# Tuning an antibody Fv against a DUF721 protein

The target is a bacterial protein containing a DUF721 domain. The site considered here is a largely helical surface toward the N-terminal end of the sequence, where hydrophobic and aromatic side chains lie among polar ones.

Target sequence: MSSDKNINPLNQLVEQFAASRGLTELYILGEIQYYWEDLLGKAFAKQVQAIRLKDKKLYLTTQSASHRMELEIRKNEIKDLINAKIGKGIVVSEVVIR

Starting Fv, heavy and light variable domains: VH: QVQLVQSGAEVRKPGASVKVSCKASGDTFTNYAVSWVRQAPGQGLEWMGSILTALDTPAYAQKFQGRVTITADESTSTAYMELSSLRSEDTAIYYCARFVLGLPSKISWGKGTLVTVSS VL: DIQMTQSPSTLSASIGDRVTITCRASEGIDNRLAWYQQKPGKAPKLLIYKASKLQSGAPSRFSGSGSGTDFTLTISSLQPDDFATYYCQQRYLIFWTFGGGTKLEIK

A model of the two together, with the target as the first chain:
């Protein structure tokens, strides 16, 4: 993509609105939540919730001991999947399991 | 379960303003938004604007920019929509809807408020 | 603002028919599309979100498909309770746009 002649006016509006109102973290968290199932698969995504994004730290929670263990193993994979899907550089630098 | 209660029907003359309320029960407005949607008799649904309530951050449809003001009062869990310079074509049912940005299945609707604009 | 074009505006069909309603976005919206059912005097009711996900409590005869700009709501076997007006809706962050609606009349 040498130039972005496919920039959607709605995408620009949403991104500009979020940036100008200091809502970038809330916007990105919403995008992560929206694609959660697509990123991690239905079964895993149902048991694990993204609850907060602050200073590029994504906070995840689960009530399942087995899924908590799997999260610890997959932290970097999950981070990389999110950053690739969102496509705006590094939006998550660390996954924190609560 | 979130329940949205809207204020009662209103009658106004052209040129006046109207303010409709939408109260949510048993909840904080953190991470929730409220949209306002109107429907004129026999017509479709028309988005007017939304507010991200805890951050008091509204956005408006271009058509209503300059005539609509959307606000929220965290202490009463109530969102408001005020429409100014009323015309007869503003006669409609006005709905509020509360939703969560990243969770599209999480949405609740008020029952609507009839606003009638007549001379 | 994005435009959402629904067709047809009115549709007559018989009980048991397969019914298809379409919605086109003026620009690509990925799967940021919902379908609502509205009966006279009632608030809209969410049927489909993310273009294809059935809302909890909605009848399984409803399905949605599509991505990008072209979207379809299908009722596999029309029931008397399905007499209503149907709306597609785009939403992204706090910005919404509705289609013009399709009034479904049962013969």
């Amino acid at each position: 993509m040498s130039s972005d002649k496919n920039i959607n006016p709605l995408n620009q509006l949403v991104e500009q609105f979020a940036a100008s109102r200091g809502l970038t973290e809330l916007y990105i968290l919403g995008e992560i939540q929206y694609y959660w199932e697509d990123l991690l698969g239905k079964a895993f995504a149902k048991q694990v919730q993204a609850i907060r994004l602050k200073d590029k730290k994504l906070y995840l929670t689960t009530q399942s001991a087995s899924h908590r263990m799997e999260l610890e193993i997959r932290k970097n994979e999950i981070k990389d999947l999110i950053n690739a899907k969102i496509g705006k550089g590094i939006v998550v630098s660390e996954v924190v399991i609560r | 379960q979130v329940q949205l209660v809207q204020s009662g029907a209103e009658v106004r003359k052209p040129g006046a303003s109207v303010k409709v309320s939408c109260k949510a029960s048993g909840d904080t407005f953190t991470n929730y938004a409220v949209s306002w949607v109107r429907q004129a008799p026999g017509q479709g649904l028309e988005w007017m604007g939304s507010i991200l309530t805890a951050l008091d951050t509204p956005a408006y449809a271009q058509k209503f920019q300059g005539r609509v003001t959307i606000t929220a009062d965290e202490s009463t869990s109530t969102a408001y929509m005020e429409l100014s310079s009323l015309r007869s074509e503003d006669t409609a049912i006005y709905y509020c809807a509360r939703f969560v940005l990243g969770l599209p299945s999480k949405i609740s609707w008020g029952k609507g408020t009839l606003v009638t604009v007549s001379s | 603002d994005i435009q959402m074009t629904q067709s047809p505006s009115t549709l007559s069909a018989s009980i048991g028919d397969r019914v298809t309603i379409t919605c086109r976005a003026s620009e690509g919206i990925d799967n940021r599309l919902a379908w609502y059912q509205q009966k006279p005097g009632k608030a809209p009711k969410l049927l489909i979100y993310k273009a294809s996900k059935l809302q909890s409590g909605a009848p399984s005869r409803f399905s949605g498909s599509g991505s990008g700009t072209d979207f379809t709501l299908t009722i596999s076997s029309l029931q008397p309770d399905d007499f209503a007006t149907y709306y597609c809706q785009q939403r992204y962050l706090i910005f919404w746009t509705f289609g013009g609606g399709t009034k479904l009349e049962i013969k």

Nothing here was measured: every structure and every effect on binding is a computed prediction. Numbering runs sequentially along each chain rather than following an antibody scheme. Antibody residues are marked heavy or light, and all others belong to the target.

In the starting model, CDR-H2 covers target F17, R21, L23 and L26, while CDR-L3 lies along L10, V14, F17 and Y27. Target Y34 is met by CDR-H3, CDR-L1 and CDR-L2, and light R32 forms a salt bridge with target E31. Each step is compared with the reference, the best design so far, which at first is this starting Fv.

## Step 1: heavy T28I, heavy V100I and light L93G

With heavy T28I, heavy V100I and light L93G installed, the Fv is predicted to be a better binder. All three are carried into the new reference.

Heavy T28 in CDR-H1 had no steady contact, whereas the more hydrophobic isoleucine packs against I51 on a target strand. Its neighbor, heavy F29, now lies against Q49, A50 and I51. Heavy I100 in CDR-H3 just reaches target Q33, which the valine did not.

In CDR-L3, light G93 gives up the leucine's packing on target V14, F17 and Y27, only grazing V14 and Y27. Light Y92 also lets go of target Y27. The new hold on the strand plausibly outweighs these losses, but no single change can be credited.

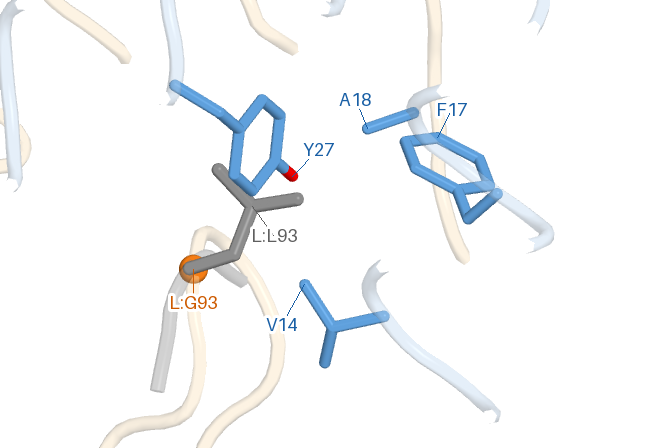
Light L93G near target V14, F17, A18 and Y27, with the old side chain in gray, the new one in orange and target residues in blue. These views use one predicted model apiece and draw its polar contacts as dashes; only those that persist from model to model count as bonds in the text.

## Step 2: heavy F29G

The heavy F29G variant is expected to bind much less strongly than the reference, and is set aside.

Glycine has no side chain to replace the ring on target Q49, A50 and I51. Heavy I28 also loses its packing on I51, and heavy T30 its hydrogen bonds to that residue's backbone. The ring apparently holds this whole stretch of CDR-H1 against the strand, though glycine's flexibility may add to the damage.

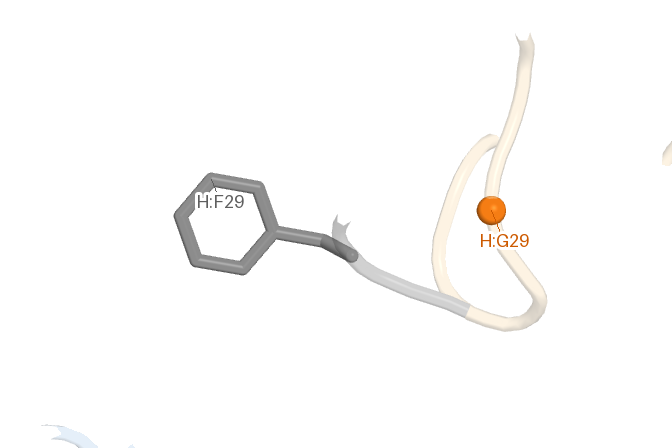
Heavy F29G, with the old binder laid onto the new pose and no target residue close enough to draw.

## Step 3: heavy A59V and heavy L103N

Once heavy A59V and heavy L103N are introduced, the modelled Fv binds far more loosely. The reference stays.

Heavy A59 in CDR-H2 packed on target F17, but the branched valine only brushes Q16. Heavy L103 in CDR-H3 rested on target Q33, and the polar asparagine finds no steady partner. The pose shifts, and heavy I28 and F29 lose packing on the strand. A new salt bridge from light D30 to target K85 does not appear to compensate. Either change could be responsible.

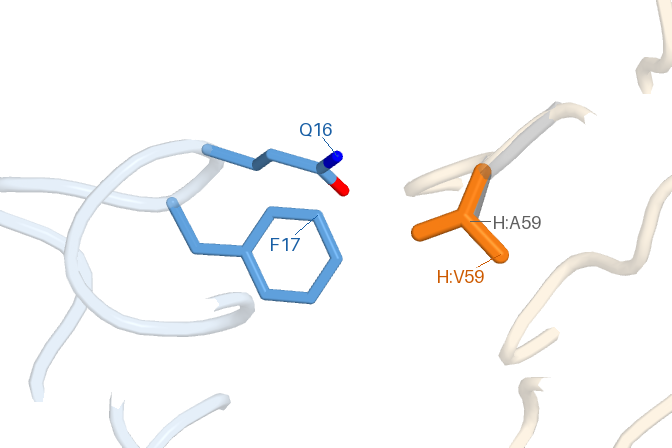
Heavy A59V near target Q16 and F17, with the old binder laid onto the new pose.

## Step 4: heavy I100T

Heavy I100T sharply reduces predicted engagement of the target, so isoleucine is retained.

The isoleucine makes only glancing contact with target Q33, yet with threonine the Fv cannot be placed reliably on the target. So small a contact hardly explains this. Valine and isoleucine both support a pose, which suggests that a hydrophobic side chain here helps shape CDR-H3 and that a hydroxyl disturbs it.

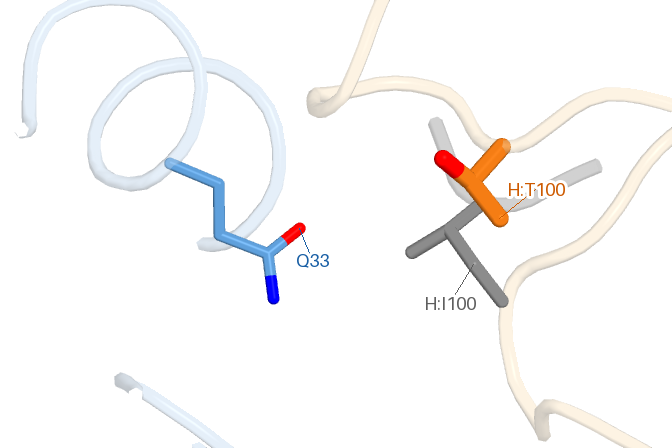
Heavy I100T beside target Q33.

## Step 5: heavy F29M and light R32I

The variant with heavy F29M and light R32I performs far worse than the reference in the prediction, and is dropped.

Methionine still reaches target Q49 and I51 but misses A50, and heavy T30 loses its backbone pairing with I51. In CDR-L1, light R32 offered a salt bridge to target E31, a hydrogen bond to Y35 and packing on Y34. Isoleucine keeps only a faint touch on Y34, and the pose moves. Both the flat ring and the positive charge may matter, but this pair cannot separate them.

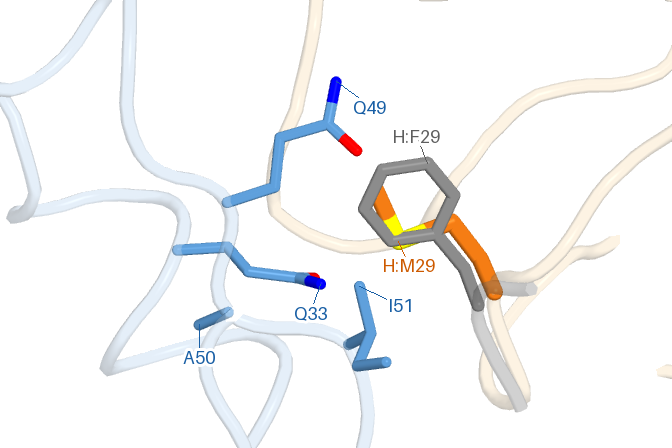
Heavy F29M with target Q33, Q49, A50 and I51.

## Step 6: light G93P

With light G93P in place, the Fv is predicted to be a roughly equivalent binder. The reference keeps glycine.

Proline packs on target V14 and Y27, which glycine only skims, while heavy T57 loses contact with target F17. The position accepts both a flexible and a rigid residue, and more packing here brings no evident net benefit.

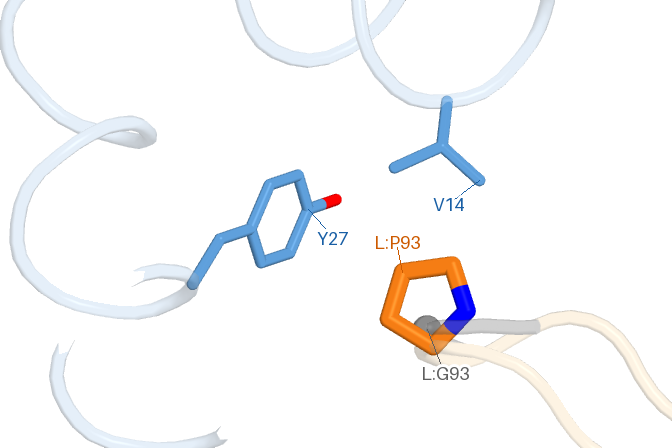
Light G93P next to target V14 and Y27.

## Step 7: heavy F29Y and heavy T30D

The variant with heavy F29Y and heavy T30D is expected to bind more strongly than the reference, and replaces it.

Tyrosine preserves the aromatic packing on target Q49, A50 and I51. Aspartate gives up one of threonine's hydrogen bonds to I51, but keeps the backbone pairing and the packing on target R52. It also adds a salt bridge to that arginine. Heavy L52 and L101 lose packing on target L26 and Y27, respectively. The charge pair is a plausible source of the gain, although the tyrosine may contribute.

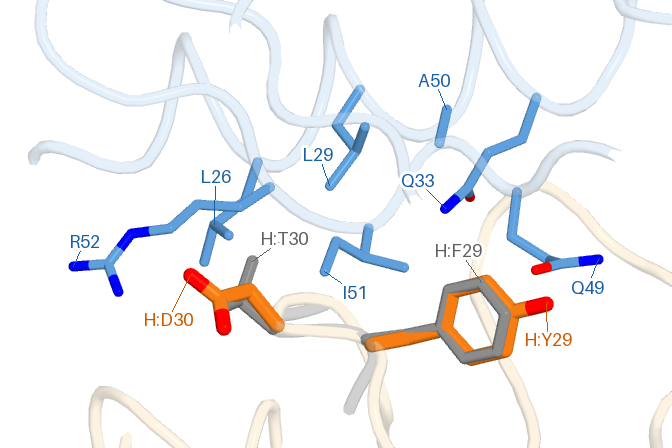
Heavy F29Y and T30D among target residues including Q49, A50, I51 and R52.

## Step 8: heavy Y29F and heavy L101V

Once heavy Y29F and heavy L101V are made, predicted binding becomes much looser. Neither is kept.

Phenylalanine holds target Q49 and I51 but not A50. Heavy L101 lightly touched L26, G30 and Q33 on a target helix, and the shorter valine has no steady contact. Heavy N31, T57 and A59 lose packing too. Since phenylalanine served in earlier references, suspicion leans toward the valine, without proof.

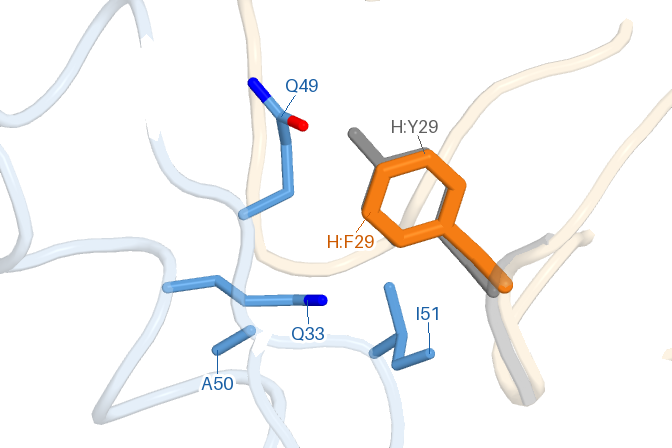
Heavy Y29F with target Q33, Q49, A50 and I51.

## Step 9: heavy Y29G and heavy L103R

Heavy Y29G with heavy L103R leaves computed engagement far below the reference, which stands.

As in step 2, removing the ring strips CDR-H1 of its grip: heavy I28 leaves target I51, and heavy D30 loses its backbone pairing with I51 and its packing on R52. Heavy R103 fails to keep the leucine's contact with target Q33. Glycine alone was very costly before, so this step says little about the arginine.

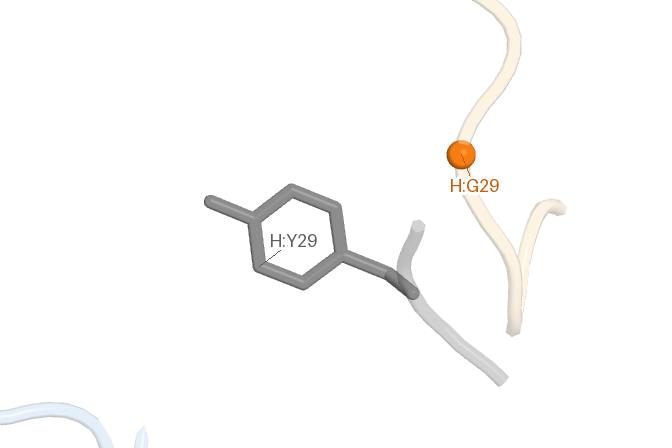
Heavy Y29G, shown by overlaying the old binder on the new pose, with no target residue near enough to appear.

## Step 10: heavy G102D and light Q90L

The heavy G102D, light Q90L variant is predicted to perform far worse than the reference, and is discarded.

No trustworthy pose emerges. In the reference, heavy G102 uses its backbone to hydrogen-bond with target Q33 and Y34, an approach that may leave no room for a charged side chain. Light Q90 hardly meets target L10, but a glutamine at this position often supports the shape of CDR-L3. Either loop could be the problem.

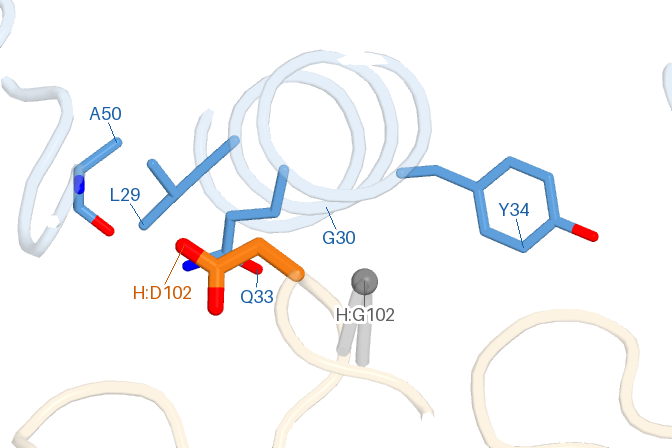
Heavy G102D near target L29, G30, Q33, Y34 and A50, with the variant laid onto the earlier design's pose.

## Step 11: heavy I28P, heavy D30N and heavy P58G

With heavy I28P, D30N and P58G installed, the Fv is expected to be a markedly inferior binder. The reference is unchanged.

Heavy P28 only skims target I51 and R52, where isoleucine packed on I51. Heavy N30 keeps the backbone pairing but, being neutral, loses the salt bridge to target R52. Heavy G58 drops a faint contact with target F17, and heavy Y29 slips off Q49 and A50. The result fits a weakened hold on the strand, though the blame cannot be divided.

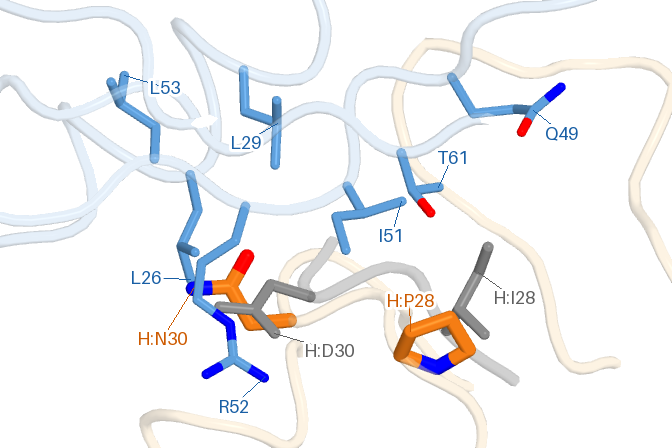
Heavy D30N and I28P with target residues including Q49, I51, R52 and T61.

## Step 12: light R91D

The light R91D variant appears in the model to bind less strongly than the reference, so arginine stays.

Neither side chain at this CDR-L3 position steadily touches the target, and heavy L101 even regains packing on target Y27. The contacts do not explain the loss. Reversing the charge might disturb nearby loops or be unfavorable toward acidic target residues such as E31.

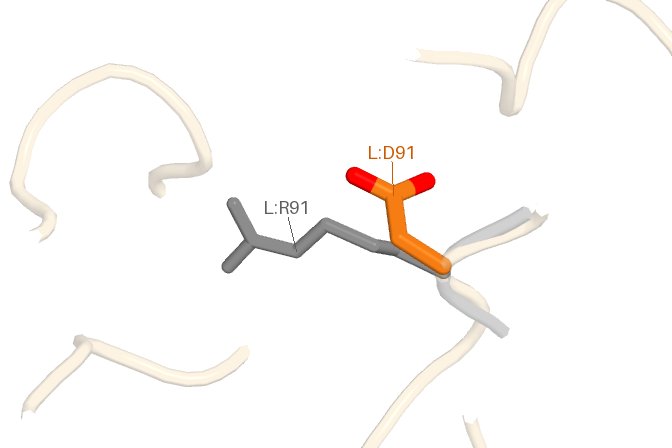
Light R91D, with the old binder superimposed on the new pose and no target residue within drawing distance.

## Step 13: heavy Y29S

Once heavy Y29S is introduced, the Fv is predicted to bind far more loosely. Tyrosine remains.

Serine has a hydroxyl but no ring, and makes no steady contact with the target. Heavy I28 and D30 lose the same strand contacts as in step 9. This single change supports the inference that tyrosine's value lies mainly in its broad aromatic surface.

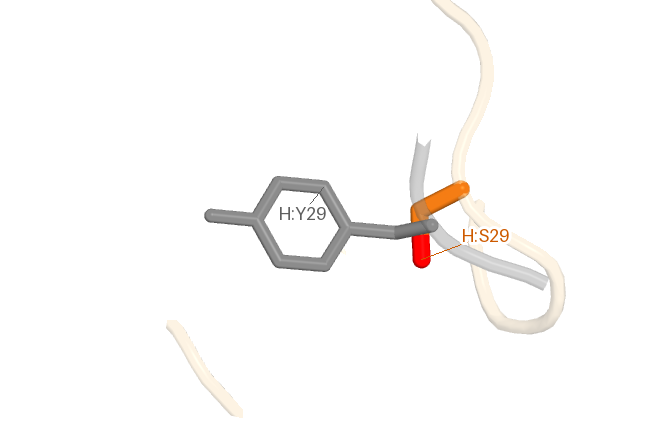
Heavy Y29S, with the old binder placed on the new pose and no target residue close enough to show.

## Step 14: light I94A

Light I94A improves predicted engagement, and the variant becomes the reference.

The isoleucine in CDR-L3 packed on target F17. Alanine gives that up, and its backbone hydrogen-bonds to target Y27. Heavy N31 gains a hydrogen bond to the backbone of target L26, while heavy L52 and L55 gain packing on L26 and G22. Heavy T57, heavy A59 and light I2 lose contacts with target R21, F17 and L10, respectively. Trimming the side chain seems to let the Fv settle more favorably against the helical surface around L26.

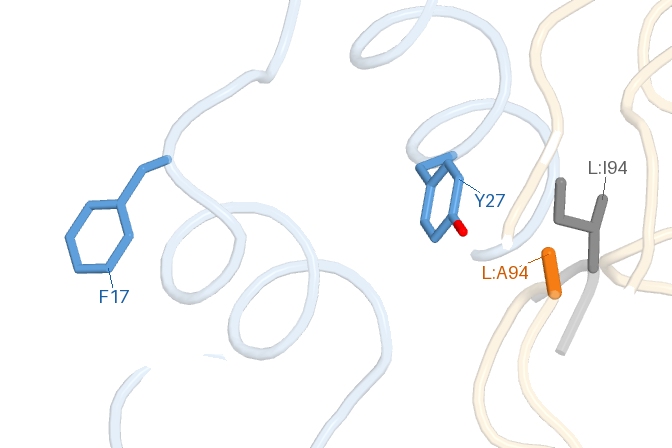
Light I94A with target F17 and Y27.

## Step 15: heavy Y29F, light K53R and light F95D

The variant with heavy Y29F, light K53R and light F95D performs worse than the reference in the model, and is not adopted.

Heavy F29 keeps the packing on target Q49, A50 and I51. In CDR-L2, light R53 turns lysine's marginal contact with target E37 into a salt bridge. Light D95, however, loses the phenylalanine's packing on target Q16, and the hydrogen bonds gained in step 14 disappear. Losing the CDR-L3 ring is a plausible cause, but no change is isolated.

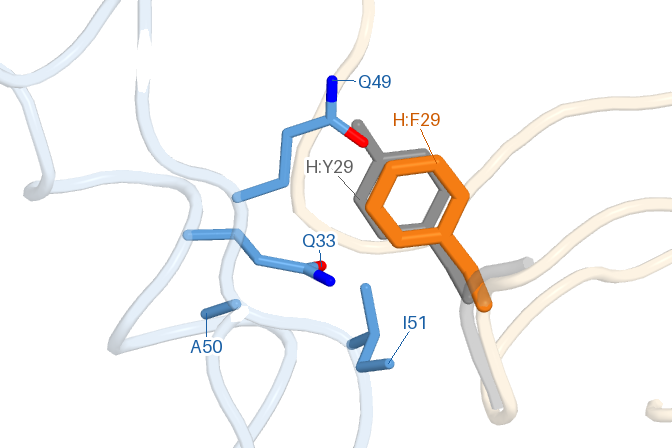
Heavy Y29F against target Q33, Q49, A50 and I51.

## The resulting design

The best design is the reference from step 14. It carries heavy T28I, F29Y, T30D and V100I, with light L93G and I94A. Its modelled interface is confident, and it is predicted to bind far better than the starting Fv.

Final Fv: VH: QVQLVQSGAEVRKPGASVKVSCKASGDIYDNYAVSWVRQAPGQGLEWMGSILTALDTPAYAQKFQGRVTITADESTSTAYMELSSLRSEDTAIYYCARFILGLPSKISWGKGTLVTVSS VL: DIQMTQSPSTLSASIGDRVTITCRASEGIDNRLAWYQQKPGKAPKLLIYKASKLQSGAPSRFSGSGSGTDFTLTISSLQPDDFATYYCQQRYGAFWTFGGGTKLEIK

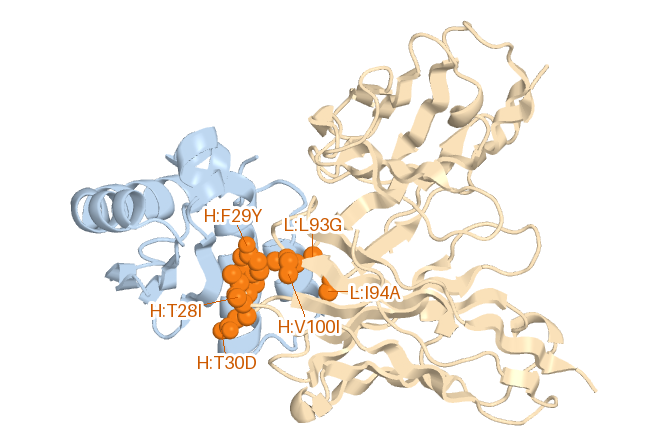
The whole final complex, with the target in pale blue, the binder in pale orange and side chains that differ from the start as orange spheres.

## What this target wants from a binder

The predictions favor a CDR-H1 that grips the target strand from Q49 to R52. The clearest preference is for an aromatic ring, tyrosine or phenylalanine, at heavy 29. Hydrophobic heavy I28 on target I51 and acidic heavy D30 opposite target R52 also feature, though neither was tested alone.

On the helical surface, the favored design sets heavy L52, L55 and L101 against target G22, L23, L26 and Y27. Heavy G102 brings its backbone to target Q33 and Y34, flanked by hydrophobic heavy L103 and P104. Light N31 and K50 hold target Y34, and light R32 supplies a positive charge for E31. In CDR-L3, the predictions favor alanine over isoleucine at light 94 and accept glycine or proline at light 93. Aromatic light Y92 and F95 cover the target from I7 to Q12 and at Q16.

The predictions argue most directly against glycine or serine at heavy 29, threonine at heavy 100 and aspartate at light 91. The last two show that residues with little or no target contact can still matter. Replacements at heavy 101 to 103, light 32 and light 95 also call for caution, although they fared poorly only in combination with other changes.